# Redesigning a minibinder against fructosamine kinase

The target is a fructosamine kinase from Bacteroidota.

Target sequence: MPFARTCIQMNKEAIESLLIHVIGTDVIVNEVRPIGGGNTSRAFAVKSSQGNFFIKTNRAGLVDMFEKEVKNLELLRKVLPSNTPEVVGYGTIDHVSYFILKLIEPGRRVADFWSDFGRTLSELHRVTGNTFGLEYDNYIGSLPQSNKQNSNWVDFFVNERIWPQAKKAEKVLGTEIVGMISKLSDRLPDLLTQSRPTLLHGDLWSGNFTLNQAGTVCLVDPATYYGNREIEIAFTKLFGGFEDEFYAAYSEVLPLDKGFFDTRADIYNLYPLLVHVNLFGGWYVASVRETLKRFV

Starting binder sequence: MTVDEATKKYLKSLDDLDLSFDEAAKLQGKFFDIIQKKFPDLSDADLFKINQKLMRKLGEIAARNLYQRQYRRRR

Predicted structure:
């Protein structure tokens, strides 16, 4: 019950008023469907006279997460305008923060969807920057994601990806695992490769893409930054659900060096595993420990 | 029943539920606690494989939530 009391409830009239405010014209809401089926929800699919929308809400004090999600999507849309959702707006109204997209209406999947997806991601990863990180911190899920700029990838990965999550999880992980992380961190200059900073989705797993109307990929829920593209490809492997044609088509454009699939991918996936420890608790610790045993 | 059979049965039971990612993760956390209690001799490697299956299911649930508009249009 205490957790449920912090959730924002939005009835049809409140959503209608919100859309009128954001769009600046009359809106008649025809249907509101909470996402997730729970008794409290912070995401909604909405059908209206002005089109269909996906809306996230939260407490007004947490609007920064939505601001950063808009910034992430704007960076990605500059490169991939047909493969990212269209942002309608974000802000606060009546103690509620909101984030609104046009609802993604999937078309018939194209026959070469996975090859097309691989090529699409390679186009994103061809966009380079001057440093790893961003001018601002953002979020990974509900957790802060530090993006302090650095010209050295291994230093960035250790200081801005691994250790912020490991220190947050310190009590759950225990001193043995934290010690293993420290030992691995000292070895990373010899184990990881350098790259130019490239623009990443930042949270690319099978739950963060869908079909757009053209039947090609639409990337959602980014945690965007400039990084080593290997960390992104690693994450596509962690939960499965990416086909061989995806990797083949990607690699034709941007080859992955020897040792990536055998070794480096598992090292990179310590970051999302630590994030999951912090979001969902100790049952992910076994996955962290099993990965670390391979390298220390 | 083996741990593999129990895991498969549990994961399949989630297919009919309309759960958020967070809700599904909490239910899988409870299942993981139960499976460790019922099968106390599981190795770290066995637990890792079970965790991979649970994480894969979470991805499927998250993708299903993004596709709910498609299912509703078929009604």
């Amino acid at each position: 019950m205490p957790f449920a009391r912090t959730c924002i409830q939005m009835n049809k009239e409140a959503i209608e008023s919100l859309l009128i405010h954001v769009i600046g014209t009359d809106v008649i809401v025809n249907e509101v469907r909470p996402i997730g089926g729970g008794n409290t929800s912070r995401a909604f699919a909405v059908k209206s006279s002005q089109g269909n929308f996906f809306i996230k809400t939260n407490r007004a004090g947490l609007v920064d997460m939505f601001e950063k999600e808009v910034k992430n999507l704007e960076l990605l849309r500059k490169v991939l305008p047909s493969n990212t959702p269209e942002v309608v707006g974000y802000g606060t109204i009546d103690h509620v923060s909101y984030f609104i997209l046009k609802l993604i209406e999937p078309g018939r999947r194209v026959a070469d969807f996975w090859s097309d997806f691989g090529r699409t991601l390679s186009e994103l990863h061809r966009v380079t920057g001057n440093t790893f990180g961003l001018e601002y911190d953002n979020y990974i899920g509900s957790l802060p994601q530090s993006n302090k700029q650095n010209s050295n990838w291994v230093d960035f990965f250790v200081n801005e990806r691994i250790w912020p999550q490991a220190k947050k999880a310190e009590k759950v992980l225990g001193t043995e695992i934290v010690g293993m992380i420290s030992k691995l961190s000292d070895r990373l200059p010899d184990l990881l490769t350098q790259s130019r900073p490239t623009l990443l989705h930042g949270d690319l797993w099978s739950g963060n893409f869908t079909l757009n109307q053209a039947g090609t990929v639409c990337l959602v829920d980014p945690a965007t930054y400039y990084g080593n593209r290997e960390i992104e490809i690693a994450f596509t492997k962690l939960f499965g659900g990416f086909e061989d044609e995806f990797y083949a088509a990607y690699s034709e454009v941007l080859p992955l060096d020897k040792g990536f699939f055998d070794t480096r991918a598992d090292i990179y996936n310590l970051y999302p595993l630590l994030v999951h420890v912090n979001l969902f608790g100790g049952w992910y610790v076994a996955s962290v420990r099993e990965t670390l045993k391979r390298f220390v | 029943m083996t741990v593999d059979e129990a895991t498969k049965k549990y994961l399949k039971s989630l297919d009919d539920l309309d759960l958020s990612f967070d809700e599904a993760a909490k239910l899988q956390g409870k299942f993981f606690d139960i499976i460790q209690k019922k099968f106390p001799d599981l190795s770290d490697a066995d637990l890792f494989k079970i965790n991979q299956k649970l994480m894969r299911k979470l991805g499927e649930i998250a993708a299903r939530n993004l596709y709910q508009r498609q299912y509703r249009r078929r009604r």

All structures and binding outcomes here are predictions, and none has been measured.

## Trial 1: L19V, D44R and Y67F

The binder's loop residue L19 has no lasting target contact. In its third helix, D44 forms a salt bridge with target K293 near E290, and Y67 rests against target T210.

The variant is predicted to reduce affinity, and the starting design remains the parent. No reliable pose emerges. Arginine may repel K293, but any of the replacements could be responsible.

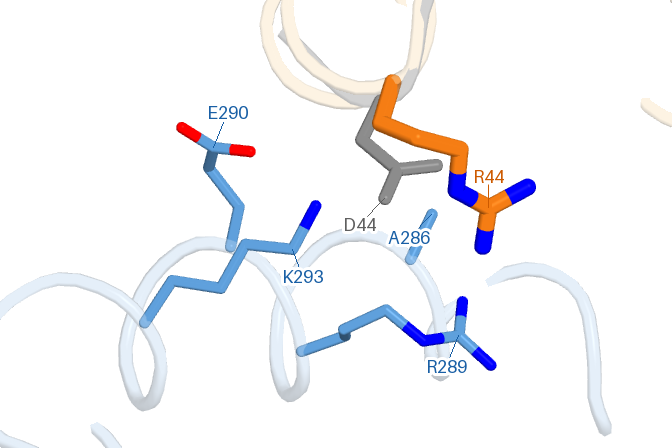
D44R, overlaid on the parent's pose near target E290 and K293, with the old side chain gray, the new one orange and target residues blue. Throughout, dashed lines are the polar contacts of just the one model drawn; only those that persist from model to model count as bonds in the text.

## Trial 2: R69K

Binder R69, late in helix 3, grazes target R33.

With this replacement, binding would probably be about the same, so the parent stays. Lysine leans against target I35, while binder Y67 leaves T210. The positive charge is conserved, and the exchanged contacts may roughly cancel.

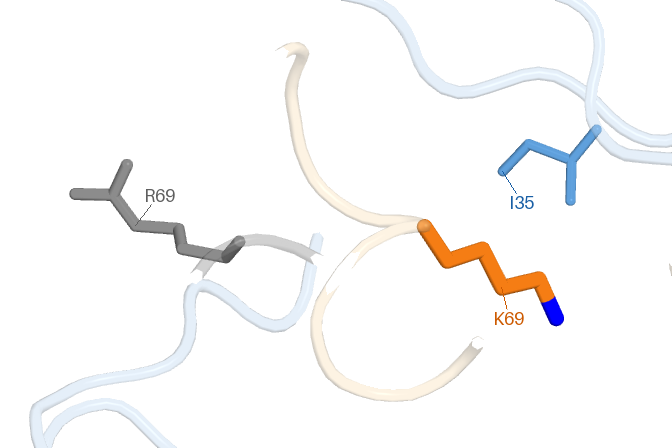
R69K beside target I35, with the old binder overlaid on the new pose.

## Trial 3: L58I

Binder L58, midway along helix 3, lightly touches target W205, W283 and Y284.

The model suggests essentially unchanged binding, and the replacement is not kept. Isoleucine makes no lasting contact, and the pose shifts, bringing binder D44 against target R289 and Y67 away from T210. Leucine's marginal contacts apparently contribute little here.

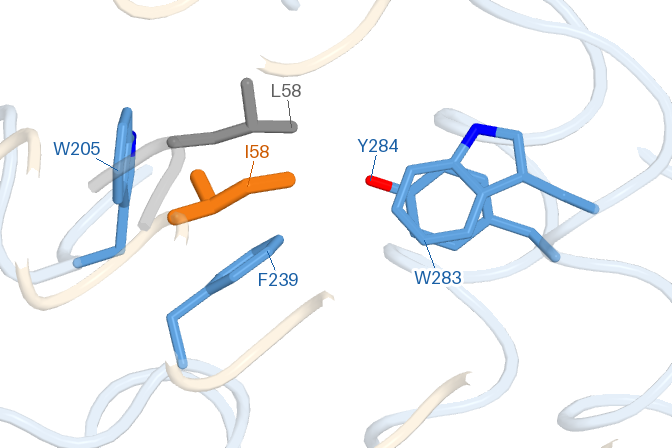
L58I among target W205, F239, W283 and Y284.

## Trial 4: L19A

Binder L19 lies in a loop, with no stable hold on the target.

Predicted binding strength persists, and the parent stands. Alanine is equally unengaged. As the pose shifts, binder L58 meets target F239, and L66 takes over from Y67 at target T210. The leucine at position 19 appears dispensable.

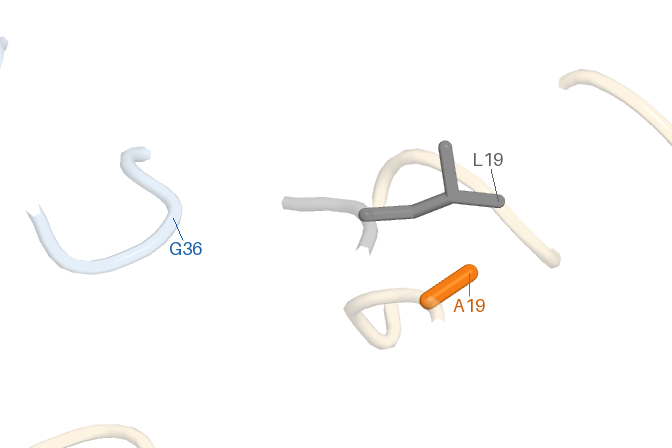
L19A near target G36.

## Trial 5: F48Q

Binder F48, in helix 3, lies against target S287 and E290.

F48Q is predicted to enhance affinity and becomes the parent. Glutamine keeps the same partners, and its amide plausibly suits their polar side chains better than a purely hydrocarbon ring. Elsewhere, binder F21, D22 and L58 gain contacts with target H276, F280 and F239, respectively, while Y67 loses T210. Part of the benefit may therefore be indirect.

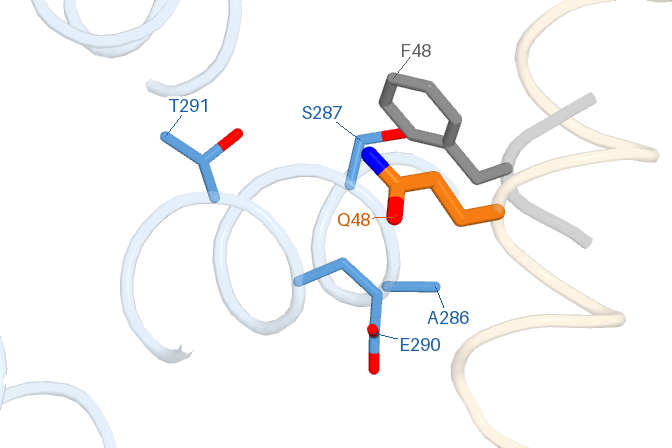
F48Q beside target A286, S287, E290 and T291.

## Trial 6: Q28W, F32I and L58Y

Binder Q28 and F32, in helix 2, both touch target W283. L58 contacts that tryptophan and target F239.

These replacements would probably compromise binding, and they are dropped. The complex cannot be placed with confidence. New aromatic rings may crowd W283 while F32I removes an existing support, though the effects cannot be separated.

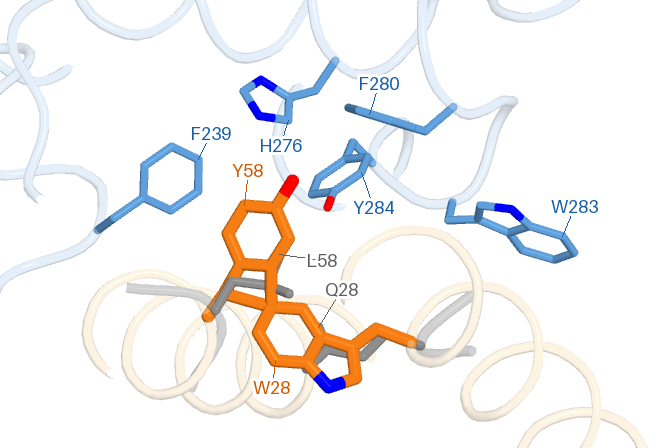
L58Y and Q28W near target F239, F280, W283 and Y284.

## Trial 7: Q48Y, M55I and L66T

Along binder helix 3, Q48 touches target S287 and E290, M55 nestles among L238, F239, L273 and Y284, and L66 meets F209 and T210.

The modeled complex suggests tighter binding, and all three replacements enter the parent. Y48 retains its partners, offering a ring with a polar hydroxyl. I55 trades L273 for W283, T66 only brushes its neighbors, and binder R69 loses target I35. Compact, hydrophobic isoleucine may fit the nonpolar patch well, but no replacement can be credited alone.

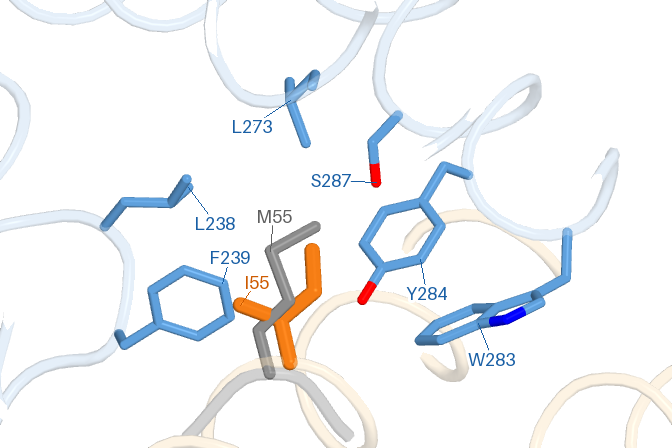
M55I among target L238, F239, L273, W283 and Y284.

## Trial 8: A62M, R73P and R74K

Binder A62, in helix 3, sits against target W205. In the binder's tail, R73 and R74 lie near the like-charged target R33, which R74 touches.

Predicted binding strength shrinks, so the parent is retained. Methionine still contacts W205, while P73 and K74 have no lasting partners. Any relief of repulsion may be outweighed by lost tail contact or by extra bulk at position 62.

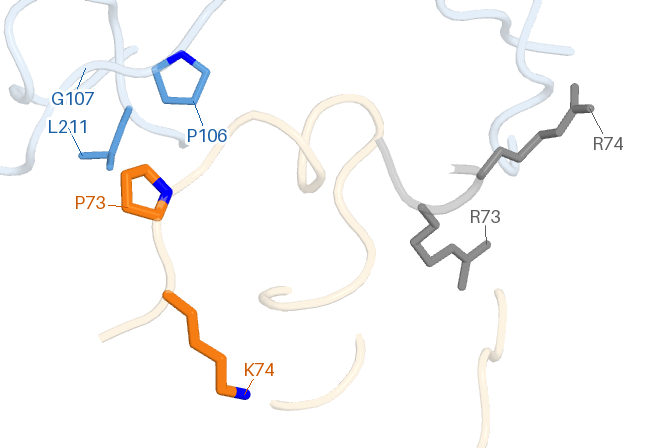
R74K and R73P near target P106, G107 and L211, with the old binder overlaid on the new pose.

## Trial 9: I55R and T66L

Binder I55 contacts target L238, F239, W283 and Y284, while T66 skims F209 and T210.

The pair is predicted to reduce affinity and is discarded. R55 hydrogen-bonds to the L238 backbone but loses Y284, and L66 meets target G207. Binder N51 loses its hydrogen bond to the W283 backbone, although F32 and Y71 gain target A286 and P106. Placing a charge in a hydrophobic patch probably costs more than these gains repay, though T66L may also contribute.

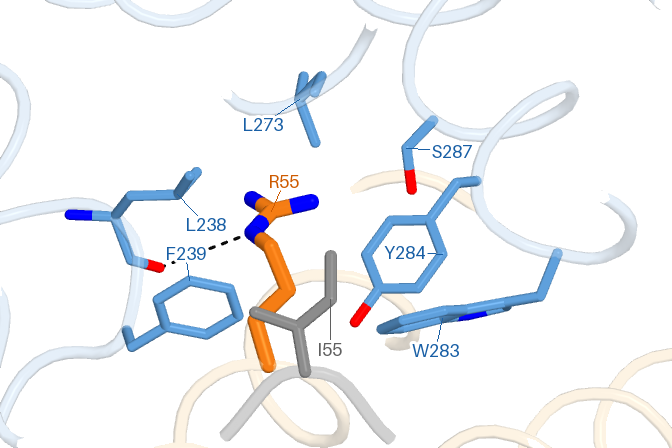
I55R among target L238, F239, W283 and Y284.

## Trial 10: A25W

Binder A25, in helix 2, touches target F280, and its backbone hydrogen-bonds to W283.

A25W would probably weaken binding, and the parent is unchanged. Tryptophan contacts F280, W283 and Y284 and bonds to the F280 backbone, while binder D44 meets target E290. However, the hydrogen bonds from binder positions 25 and 51 to W283 disappear. The large ring seems to disturb a close fit that alanine allows.

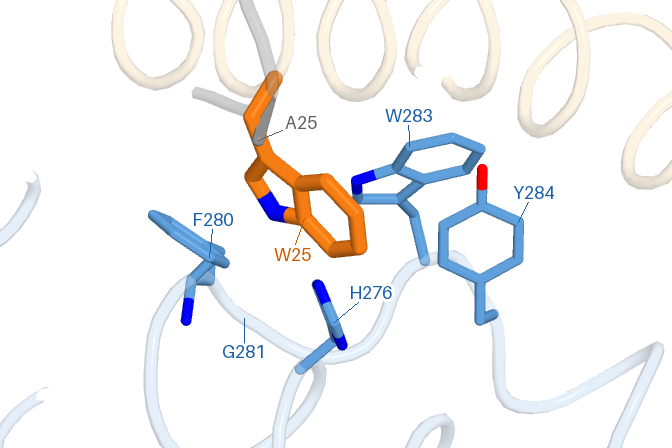
A25W among target H276, F280, G281, W283 and Y284.

## Trial 11: Q28A

Binder Q28 rests against target W283 from helix 2.

The model suggests much tighter binding, making this variant the parent. Alanine still touches W283, and the only new feature is binder R74 approaching the like-charged target K47. The contacts do not explain so large a gain, but a shorter side chain may let the helix settle against the ring.

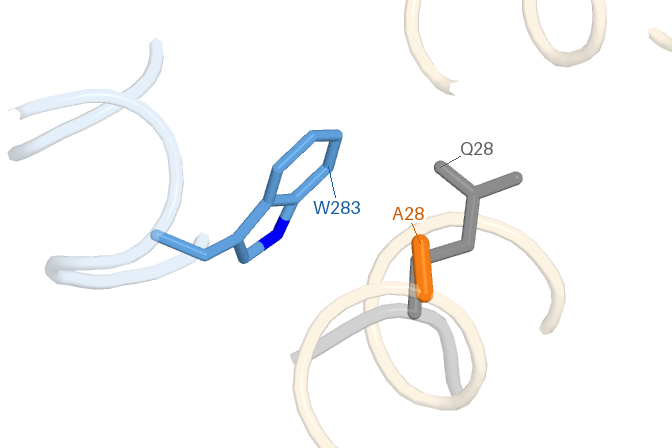
Q28A beside target W283.

## Trial 12: I55T, L58I and R73K

Binder I55 touches target L238, F239, W283 and Y284, and L58 shares F239 and W283. Binder R73 grazes target R33.

Predicted binding strength shrinks sharply, and none of these replacements is kept. T55 loses W283 and Y284, I58 loses F239, and K73 has no stable contact. Binder Y48 also leaves target S287, although A63 gains S206. Since L58I was neutral in an earlier parent, the smaller, more polar threonine is the likeliest cause.

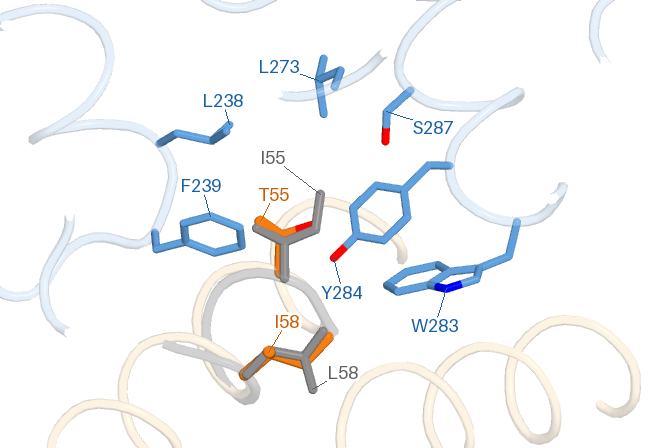
I55T and L58I near target L238, F239, W283 and Y284.

## Trial 13: A28N and L58Q

Binder A28 and L58 both contact target W283, with L58 also reaching F239.

This pair is predicted to enhance affinity and is carried forward. Both residues keep their contacts, Q58 adds a hydrogen bond to target Y284, and binder R74 moves away from target K47. Glutamine plausibly combines packing with a polar partner for the tyrosine, while asparagine remains shorter than the original Q28. Their separate contributions are unknown.

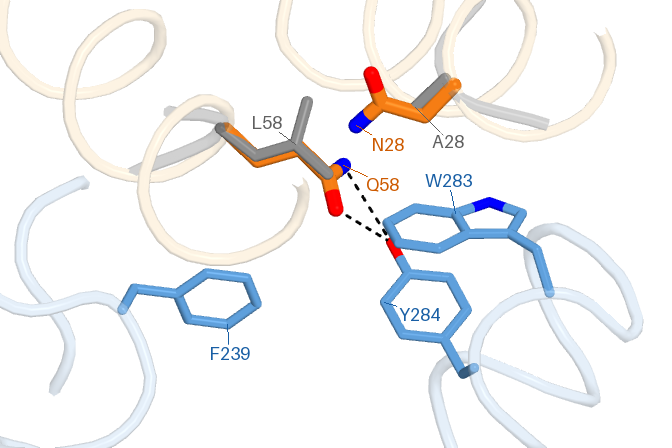
L58Q and A28N around target F239, W283 and Y284.

## Trial 14: G29W, Y48V and R74Y

Binder G29, in helix 2, barely reaches target W283. Y48 lies against target S287 and E290, and R74 against target R33.

Binding would probably be severely compromised, so the parent stays. W29 contacts target F280, G281 and W283, V48 exchanges S287 for A286, and Y74 finds no lasting partner. Binder Q52 also loses its hydrogen bond to S287. Crowding at position 29 and poorer coverage of S287 are both plausible causes.

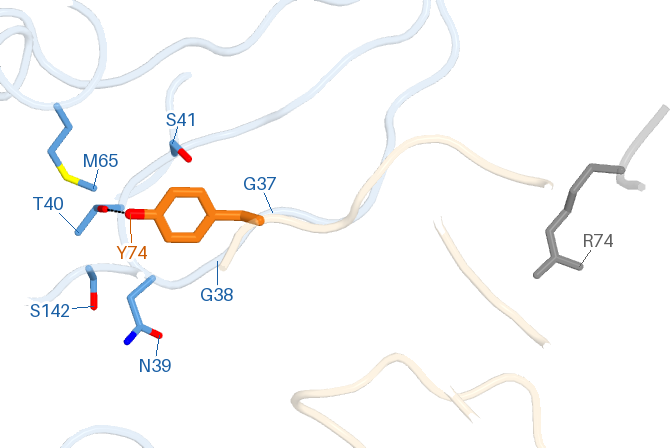
R74Y near target G37, G38, N39 and T40, with the old binder overlaid on the new pose.

## Trial 15: Q70W, Y71H and R72G

At the end of binder helix 3, Q70 touches target I35 and bonds to the G36 backbone. Y71 contacts target A45 and L103 and bonds through its backbone to R33. The adjoining R72 brushes target R33 and P106.

The modeled complex suggests tighter binding, and these replacements are kept. W70 lodges among target F54, I104, T210, V220 and D221. H71 touches I104, P106 and T210, hydrogen-bonding to T210 and the I104 backbone, while the G72 backbone bonds to R33. Binder T66 and Y67 gain T210 and P106, although R69 approaches the like-charged target K56. Burying tryptophan in a largely hydrophobic site probably helps, but the segment rearranges as a whole.

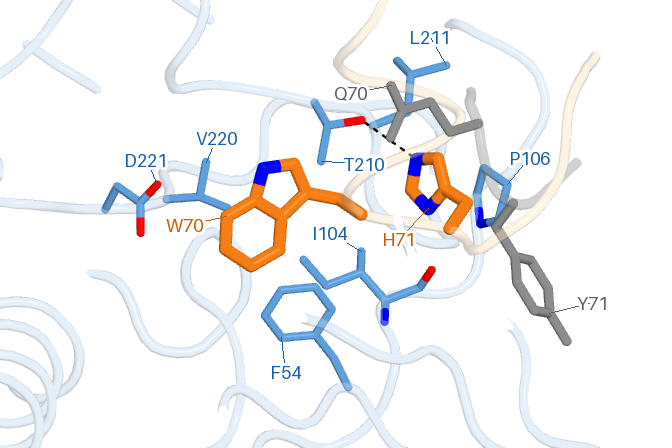
Y71H and Q70W among target F54, I104, P106, T210 and V220, with the old binder overlaid on the new pose.

## The resulting design

The best design comes from trial 15 and carries Q28N, F48Y, M55I, L58Q, L66T, Q70W, Y71H and R72G. It is predicted to bind far better than the starting design, with a confidently modeled interface.

Final binder sequence: MTVDEATKKYLKSLDDLDLSFDEAAKLNGKFFDIIQKKFPDLSDADLYKINQKLIRKQGEIAARNTYQRWHGRRR

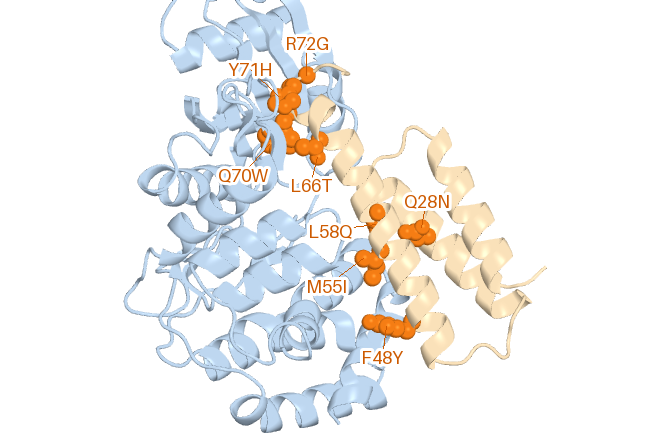
The final complex, with the target pale blue, the binder pale orange and the changed side chains as orange spheres.

## What the target wants from a binder

The predictions favor a close fit around target W283 and its neighbors L238, F239, F280 and Y284. Binder F21, F32 and L54 supply hydrophobic contacts, with alanine preferred at 25, a short side chain at 28, isoleucine at 55 and a glutamine at 58 that can bond to Y284.

At the polar edge, the favored designs place glutamine or tyrosine at binder position 48, use N51 and Q52 to bond with target S287, and retain D44 opposite target K293. Farther along, they keep A62 against target W205 and combine W70, H71 and G72 to engage the site around target I104, T210 and V220.

The predictions discourage tryptophan at binder position 25 and, less certainly because other replacements accompanied them, bulky rings at 28, 29 or 58, arginine or threonine at 55, and valine at 48. Added contacts appear to help little when they displace the hydrogen bonds to target W283 and S287.